Interviewer: The target is a DUF2171 domain-containing protein from Haloarculaceae, possibly just one domain of it.

Target sequence: MHSEFSDLHRGKPIVTYDGHTIGTVQEVRSDRATVERTDDHDSLTDEIKEMLGWDDEDQTHELRREDVDRYEDEKIHIRRS

The starting design is a helical minibinder: PPLTPAERALQKARVRRFIAGLQRLLARIRAKLRGPGGMSADDRRFYRHILQRQLERYRKVMRKNRRVINRRFRRTLNRLRRQILYYIRKLRQ

Modelled complex:
């Protein structure tokens, strides 16, 4: 179990607790990552994107260590709110 | 150069979306604080982090959309800014 972002996360999905993808990692730093948000709209992903401040006017957003529940090799899980 | 009507409408929609989203976030925080068991220490830290992020966004929204922020928007945004600061302080306790 990782405790920070790593270069291995580039291109990996960012998922909600129920498995919905909300974005994809672009660039990585230890405490944050730039991400490309998905355009899909359902009530859960919309709520989480809204909480993170990932508005639809920008394609690229920021994910911070505090937003993350778990770092896995193939995906990053967002904290359940 | 003045905004076209389309550009004004787009910027107003962005401000309205920010306001609506922030109102929903604050309502959720209020509900969690009032709910059975209250809010855990981990949740308090997380929501403080989220609120601090909203202050950063607030400044950005004010700057990028300044030409469409009328008196009504300004009153609402100022009230919401005060609520963000109140809950950041409250969640430290």
């Amino acid at each position: 179990m990782h405790s920070e972002f790593s270069d291995l996360h580039r291109g990996k999905p960012i998922v909600t607790y129920d498995g919905h993808t909300i974005g994809t990692v672009q660039e990585v730093r230890s405490d944050r990552a730039t991400v490309e948000r998905t355009d899909d709209h359902d009530s859960l992903t919309d709520e989480i994107k809204e909480m993170l401040g990932w508005d639809d006017e920008d394609q690229t957003h920021e994910l911070r260590r505090e937003d993350v529940d778990r770092y896995e090799d193939e995906k990053i899980h967002i904290r359940r709110s | 150069p003045p905004l076209t009507p389309a550009e004004r409408a787009l910027q107003k929609a962005r401000v309205r979306r920010f306001i609506a989203g922030l109102q929903r976030l604050l309502a959720r925080i209020r509900a969690k604080l009032r709910g059975p068991g209250g809010m855990s220490a981990d949740d308090r830290r997380f929501y403080r982090h989220i609120l601090q992020r909203q202050l950063e966004r607030y400044r950005k929204v004010m700057r990028k959309n300044r030409r469409v922020i009328n008196r009504r928007f300004r009153r609402t945004l100022n009230r919401l800014r005060r609520q963000i600061l109140y809950y950041i302080r409250k969640l430290r306790q």

What is the site like?

Designer: It spans helices, strands and loops. It is largely acidic, with the hydrophobic M51 and the basic R64 and R79 among the negative charges. All the structures and binding outcomes here come from computation, not measurement.

Interviewer: If we introduce H49→R in the binder's second helix, should we expect improvement?

Designer: No, expect a decline. H49 lies against the target's R64 and E66 and hydrogen-bonds to D67. With arginine, the binder can't be placed reliably, perhaps because a longer, charged side chain fits badly beside the target's R64.

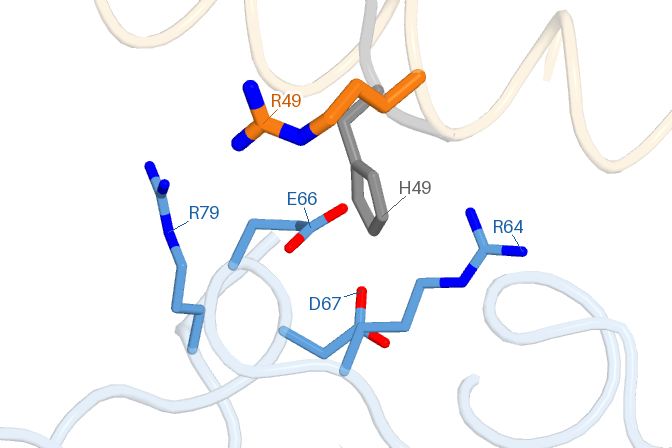
H49→R near the target's R64, E66 and D67, with the old side chain gray, the new one orange and target residues blue. Throughout, dashed lines are the polar contacts of just the one model drawn; the text goes by what most predictions agree on, which may be fewer bonds.

Interviewer: Is R53→M, one turn along, expected to enhance or reduce affinity?

Designer: It is expected to reduce it sharply. Although close to the like-charged target R64, R53 forms a salt bridge with D67 and a hydrogen bond to E62's backbone. Methionine can replace neither, which may be why no dependable complex emerges.

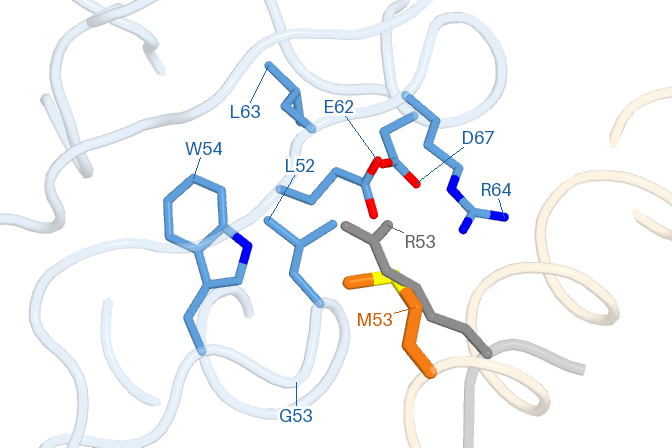
R53→M with the target's E62, R64 and D67.

Interviewer: With Y47→W, also in the second helix, is the binder predicted to hold on as well as before?

Designer: Yes, and even better. Tyrosine only grazes the target's M51 and S81, while tryptophan settles against both. Its broader ring probably covers the methionine more fully. This becomes the baseline, the design we build on and compare against.

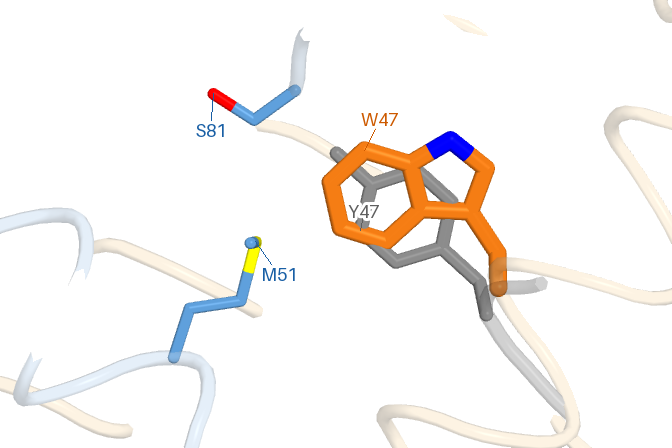
Y47→W beside the target's M51 and S81.

Interviewer: If F46→Q and W47→Y go in together, is the modelled complex more or less stable?

Designer: Much less stable. The baseline's F46 rests on the target's M51 and R79, and W47 on M51 and S81. The variant has no trustworthy placement. Since the starting design docks with Y47, the likely cause is polar glutamine replacing the ring at 46.

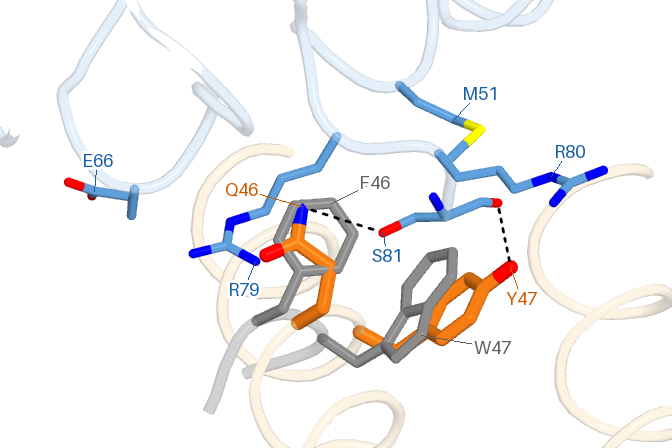
F46→Q and W47→Y near the target's M51, R79 and S81.

Interviewer: Should we expect improvement from F46→Y alone?

Designer: No, expect no meaningful change. Tyrosine keeps the contact with the target's R79 but loses M51. The binder's D43 loses its salt bridge to R79, while its K60 gains one to D55. Another aromatic ring seems tolerable, but we keep phenylalanine.

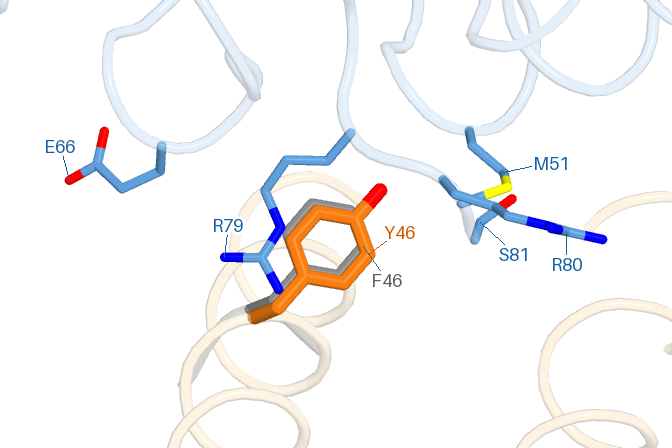
F46→Y with the target's M51, E66 and R79.

Interviewer: What is the expected effect on affinity of G21→Y, in the first helix?

Designer: A large enhancement. Glycine hardly reaches the target's E50, whereas tyrosine lies across E47, E50 and M51, apparently filling unused space. Salt bridges shift too: the binder's R24 moves from E50 to E47, and its R57 from D55 to E50. This is the new baseline.

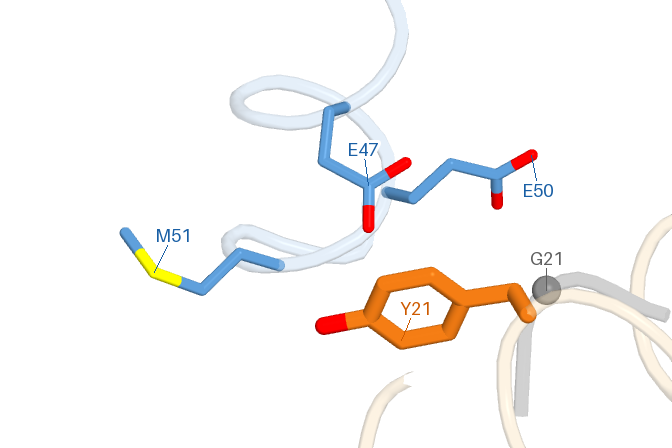
G21→Y with the target's E47, E50 and M51.

Interviewer: Does the K90→L variant, edited in the third helix, hold on as well in the prediction?

Designer: Yes, just as well. Neither side chain makes lasting contact with the target, so the interface has little reason to change. The baseline keeps lysine.

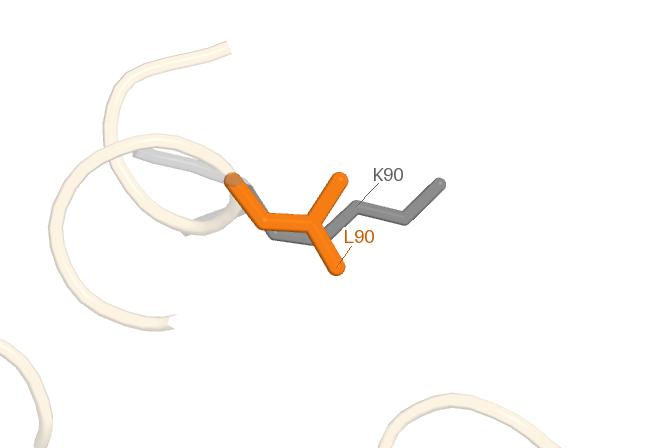
K90→L, with no target residue close enough to draw.

Interviewer: Would D42→Q, in the second helix, make the computed complex more or less stable?

Designer: About equally stable. Aspartate's salt bridge with the target's R79 gives way to a glancing contact, while the binder's R57 regains its bridge to D55. That may compensate, or the lost bridge may matter little. We keep aspartate.

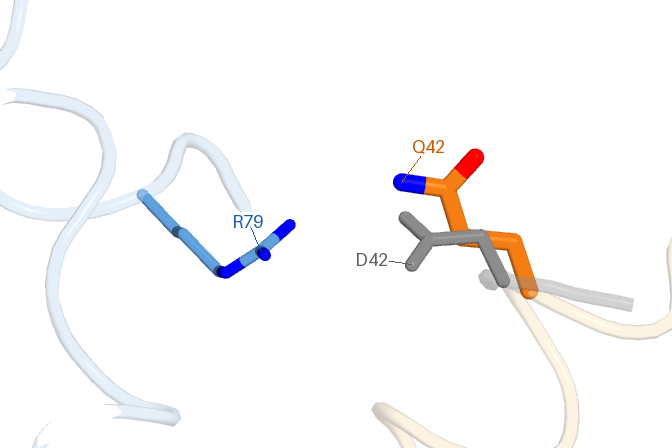
D42→Q beside the target's R79.

Interviewer: If we combine Y21→K and Q54→R, one in each contacting helix, should the binder improve?

Designer: No, expect a steep decline. Y21 covers the target's E47, E50 and M51, and Q54 hydrogen-bonds to the backbone of E50 and M51. With both replaced, the predicted docking is unreliable, even though positive charges might seem to suit an acidic site. This variant can't apportion the blame.

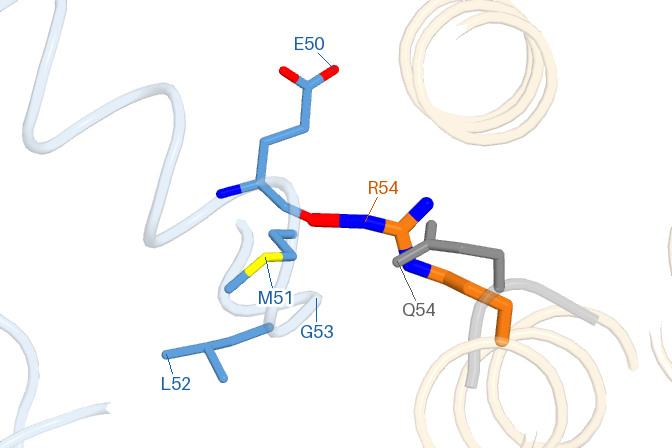
Q54→R with the target's E50, M51, L52 and G53.

Interviewer: Is Q54→I alone expected to enhance or reduce affinity?

Designer: To reduce it greatly. Isoleucine's branched, nonpolar side chain can't reproduce glutamine's hydrogen bonds to the target's backbone, and no credible binding arrangement appears. I infer that this position needs a polar group with the right reach.

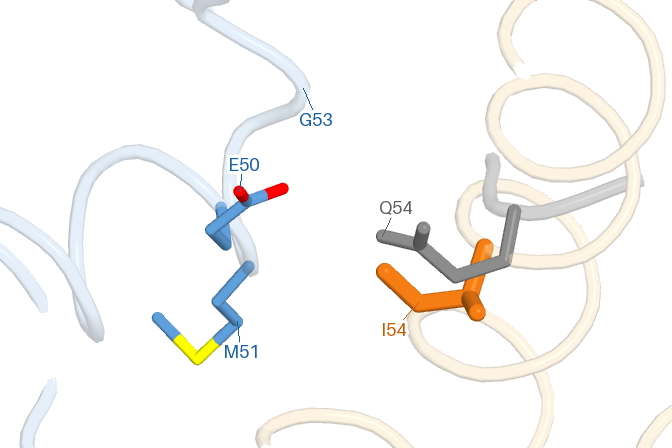
Q54→I near the target's E50, M51 and G53.

Interviewer: With R24→Y in the first helix plus Q54→R, does the modelled binder still hold on as well?

Designer: No, far less well. The edits remove R24, which pairs with the target's E47, and Q54, with its backbone bonds. The binder's position again becomes uncertain. Every variant replacing Q54 has fared badly, which casts suspicion on that edit, though arginine is never tested there alone.

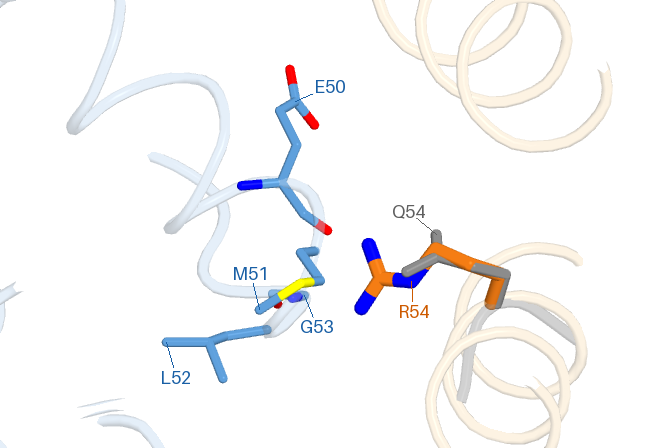
Q54→R near the target's E50, M51, L52 and G53, with the variant laid onto the earlier design's pose.

Interviewer: If R28→K goes into the first helix and K64→R into the second, is the predicted complex more or less stable?

Designer: More stable. Position 28 gives up its salt bridge with the target's E47 and only brushes S81. The binder's new R64 keeps lysine's bridges to E57 and D58, and its R57 now leans on and pairs with D55. Better engagement of that acidic loop may explain the gain, but neither edit can take the credit alone. Both join the baseline.

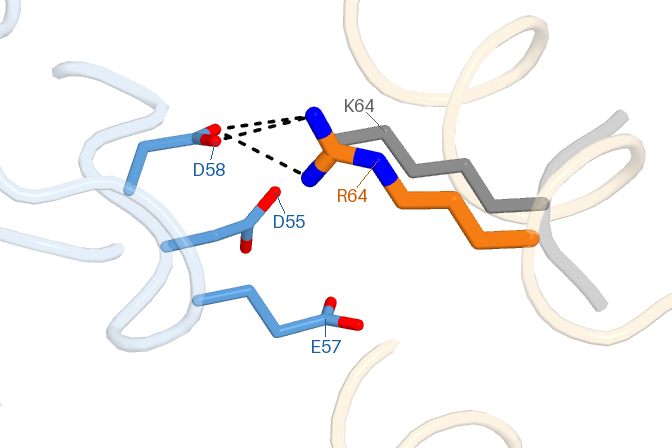
K64→R with the target's D55, E57 and D58.

Interviewer: Should we expect improvement from the reversal Y21→G?

Designer: No, expect a decline. Tyrosine's contacts with the target's E47, E50 and M51 shrink to a faint touch on E50. The binder's F46 loses M51 and its R57 loses E50, while R24 returns to E50 and K28 picks up E47. This suggests the ring also helps seat neighboring side chains.

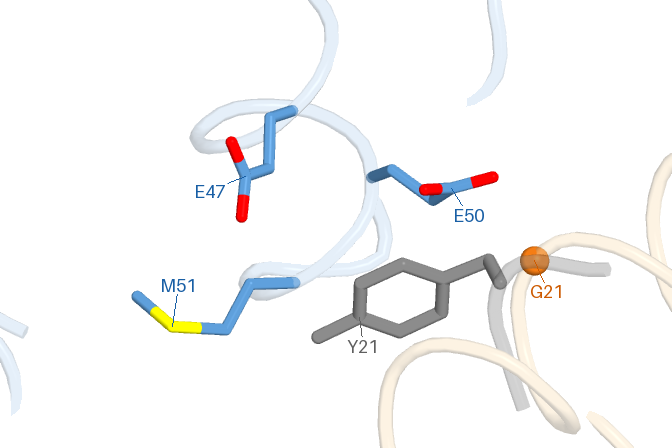
Y21→G with the target's E47, E50 and M51.

Interviewer: Is F46→L expected to be affinity-enhancing or affinity-reducing?

Designer: Expected to be reducing. In this baseline, phenylalanine contacts the target's M51, E66 and R79, while leucine scarcely reaches R79. The binder's D43 also loses R79, W47 loses M51, and H49 loses the target's R64, although R57 gains G53. Given the glutamine and tyrosine variants, a flat ring seems to matter beyond hydrophobicity alone.

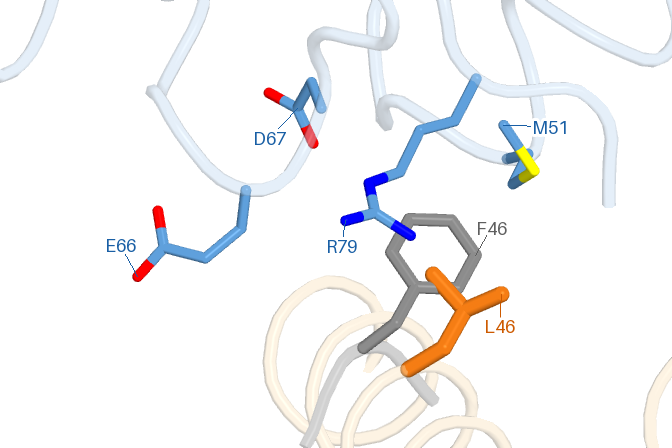
F46→L near the target's M51, E66 and R79.

Interviewer: With R14→M and R24→V, both in the first helix, is the predicted hold as good as before?

Designer: No, it is weaker. Methionine still rests against the target's E57 but lacks R14's salt bridges to D56 and E57. Valine makes no steady contact where R24 paired with E47. The binder's K28 takes up E47, while Y21 slips off it. Lost charge pairing plausibly explains the decline, though the edits can't be separated.

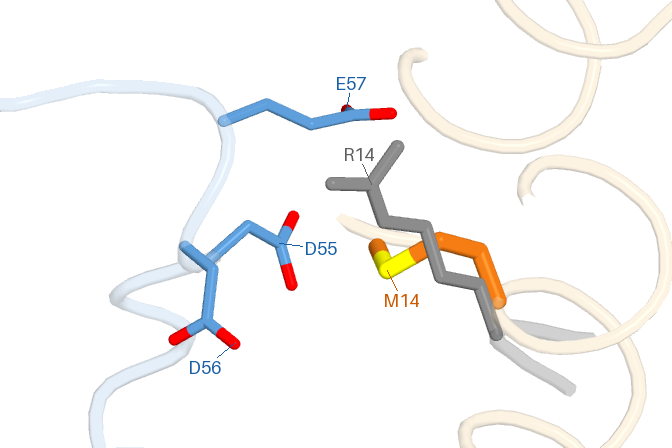
R14→M with the target's D55, D56 and E57.

Interviewer: If H49→Y and R53→H go into the second helix, is the computed complex more or less stable?

Designer: Far less stable. H49 hydrogen-bonds to the target's D67 and lies against its R64 and E66. R53 pairs with D67 and, in this baseline, bonds to L52's backbone. The variant yields no convincing complex. Replacing either residue alone also hurts, so both edits may contribute.

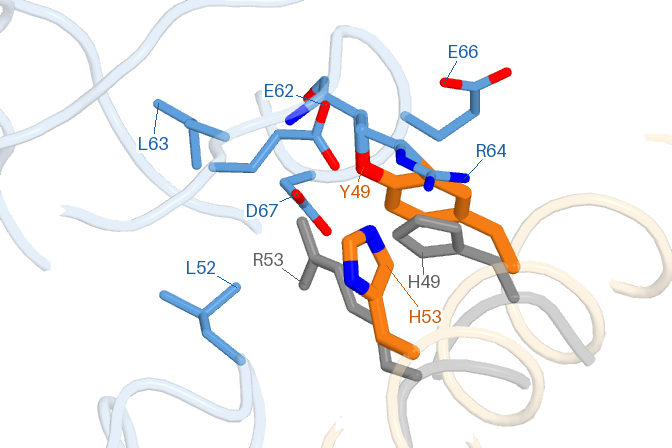
H49→Y and R53→H near the target's L52, R64, E66 and D67.

Interviewer: Which design comes out best overall?

Designer: The baseline carrying G21→Y, R28→K, Y47→W and K64→R. It is predicted to bind far better than the start, with a confidently modelled interface.

Its sequence is: PPLTPAERALQKARVRRFIAYLQRLLAKIRAKLRGPGGMSADDRRFWRHILQRQLERYRKVMRRNRRVINRRFRRTLNRLRRQILYYIRKLRQ

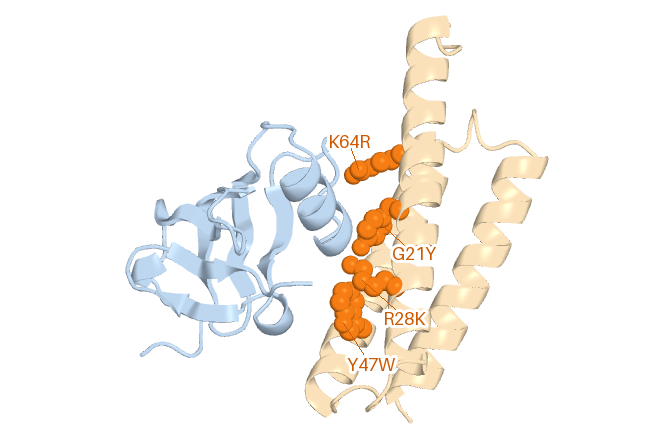
The final complex, with the target pale blue, the binder pale orange and side chains that differ from the start as orange spheres.

Interviewer: What does this target want from a binder?

Designer: The predictions favor aromatic rings around the target's M51: tyrosine at binder position 21, tryptophan at 47, and phenylalanine at 46, where tyrosine is tolerated. The binder's I50 also touches M51, though it is untested. They favor keeping glutamine at 54 for the target's backbone, and histidine at 49 and arginine at 53 for D67.

Around that core, the best design meets the target's acidic residues with arginines at binder positions 14, 17, 24, 57 and 64, though none is tested singly. Positions 42 and 90 tolerate the edits tried. The predictions argue against stripping the rings from 21 or 46, removing the charges at 14 and 24 together, or trading the hydrogen-bonding residues at 49, 53 and 54 for mere bulk or extra positive charge.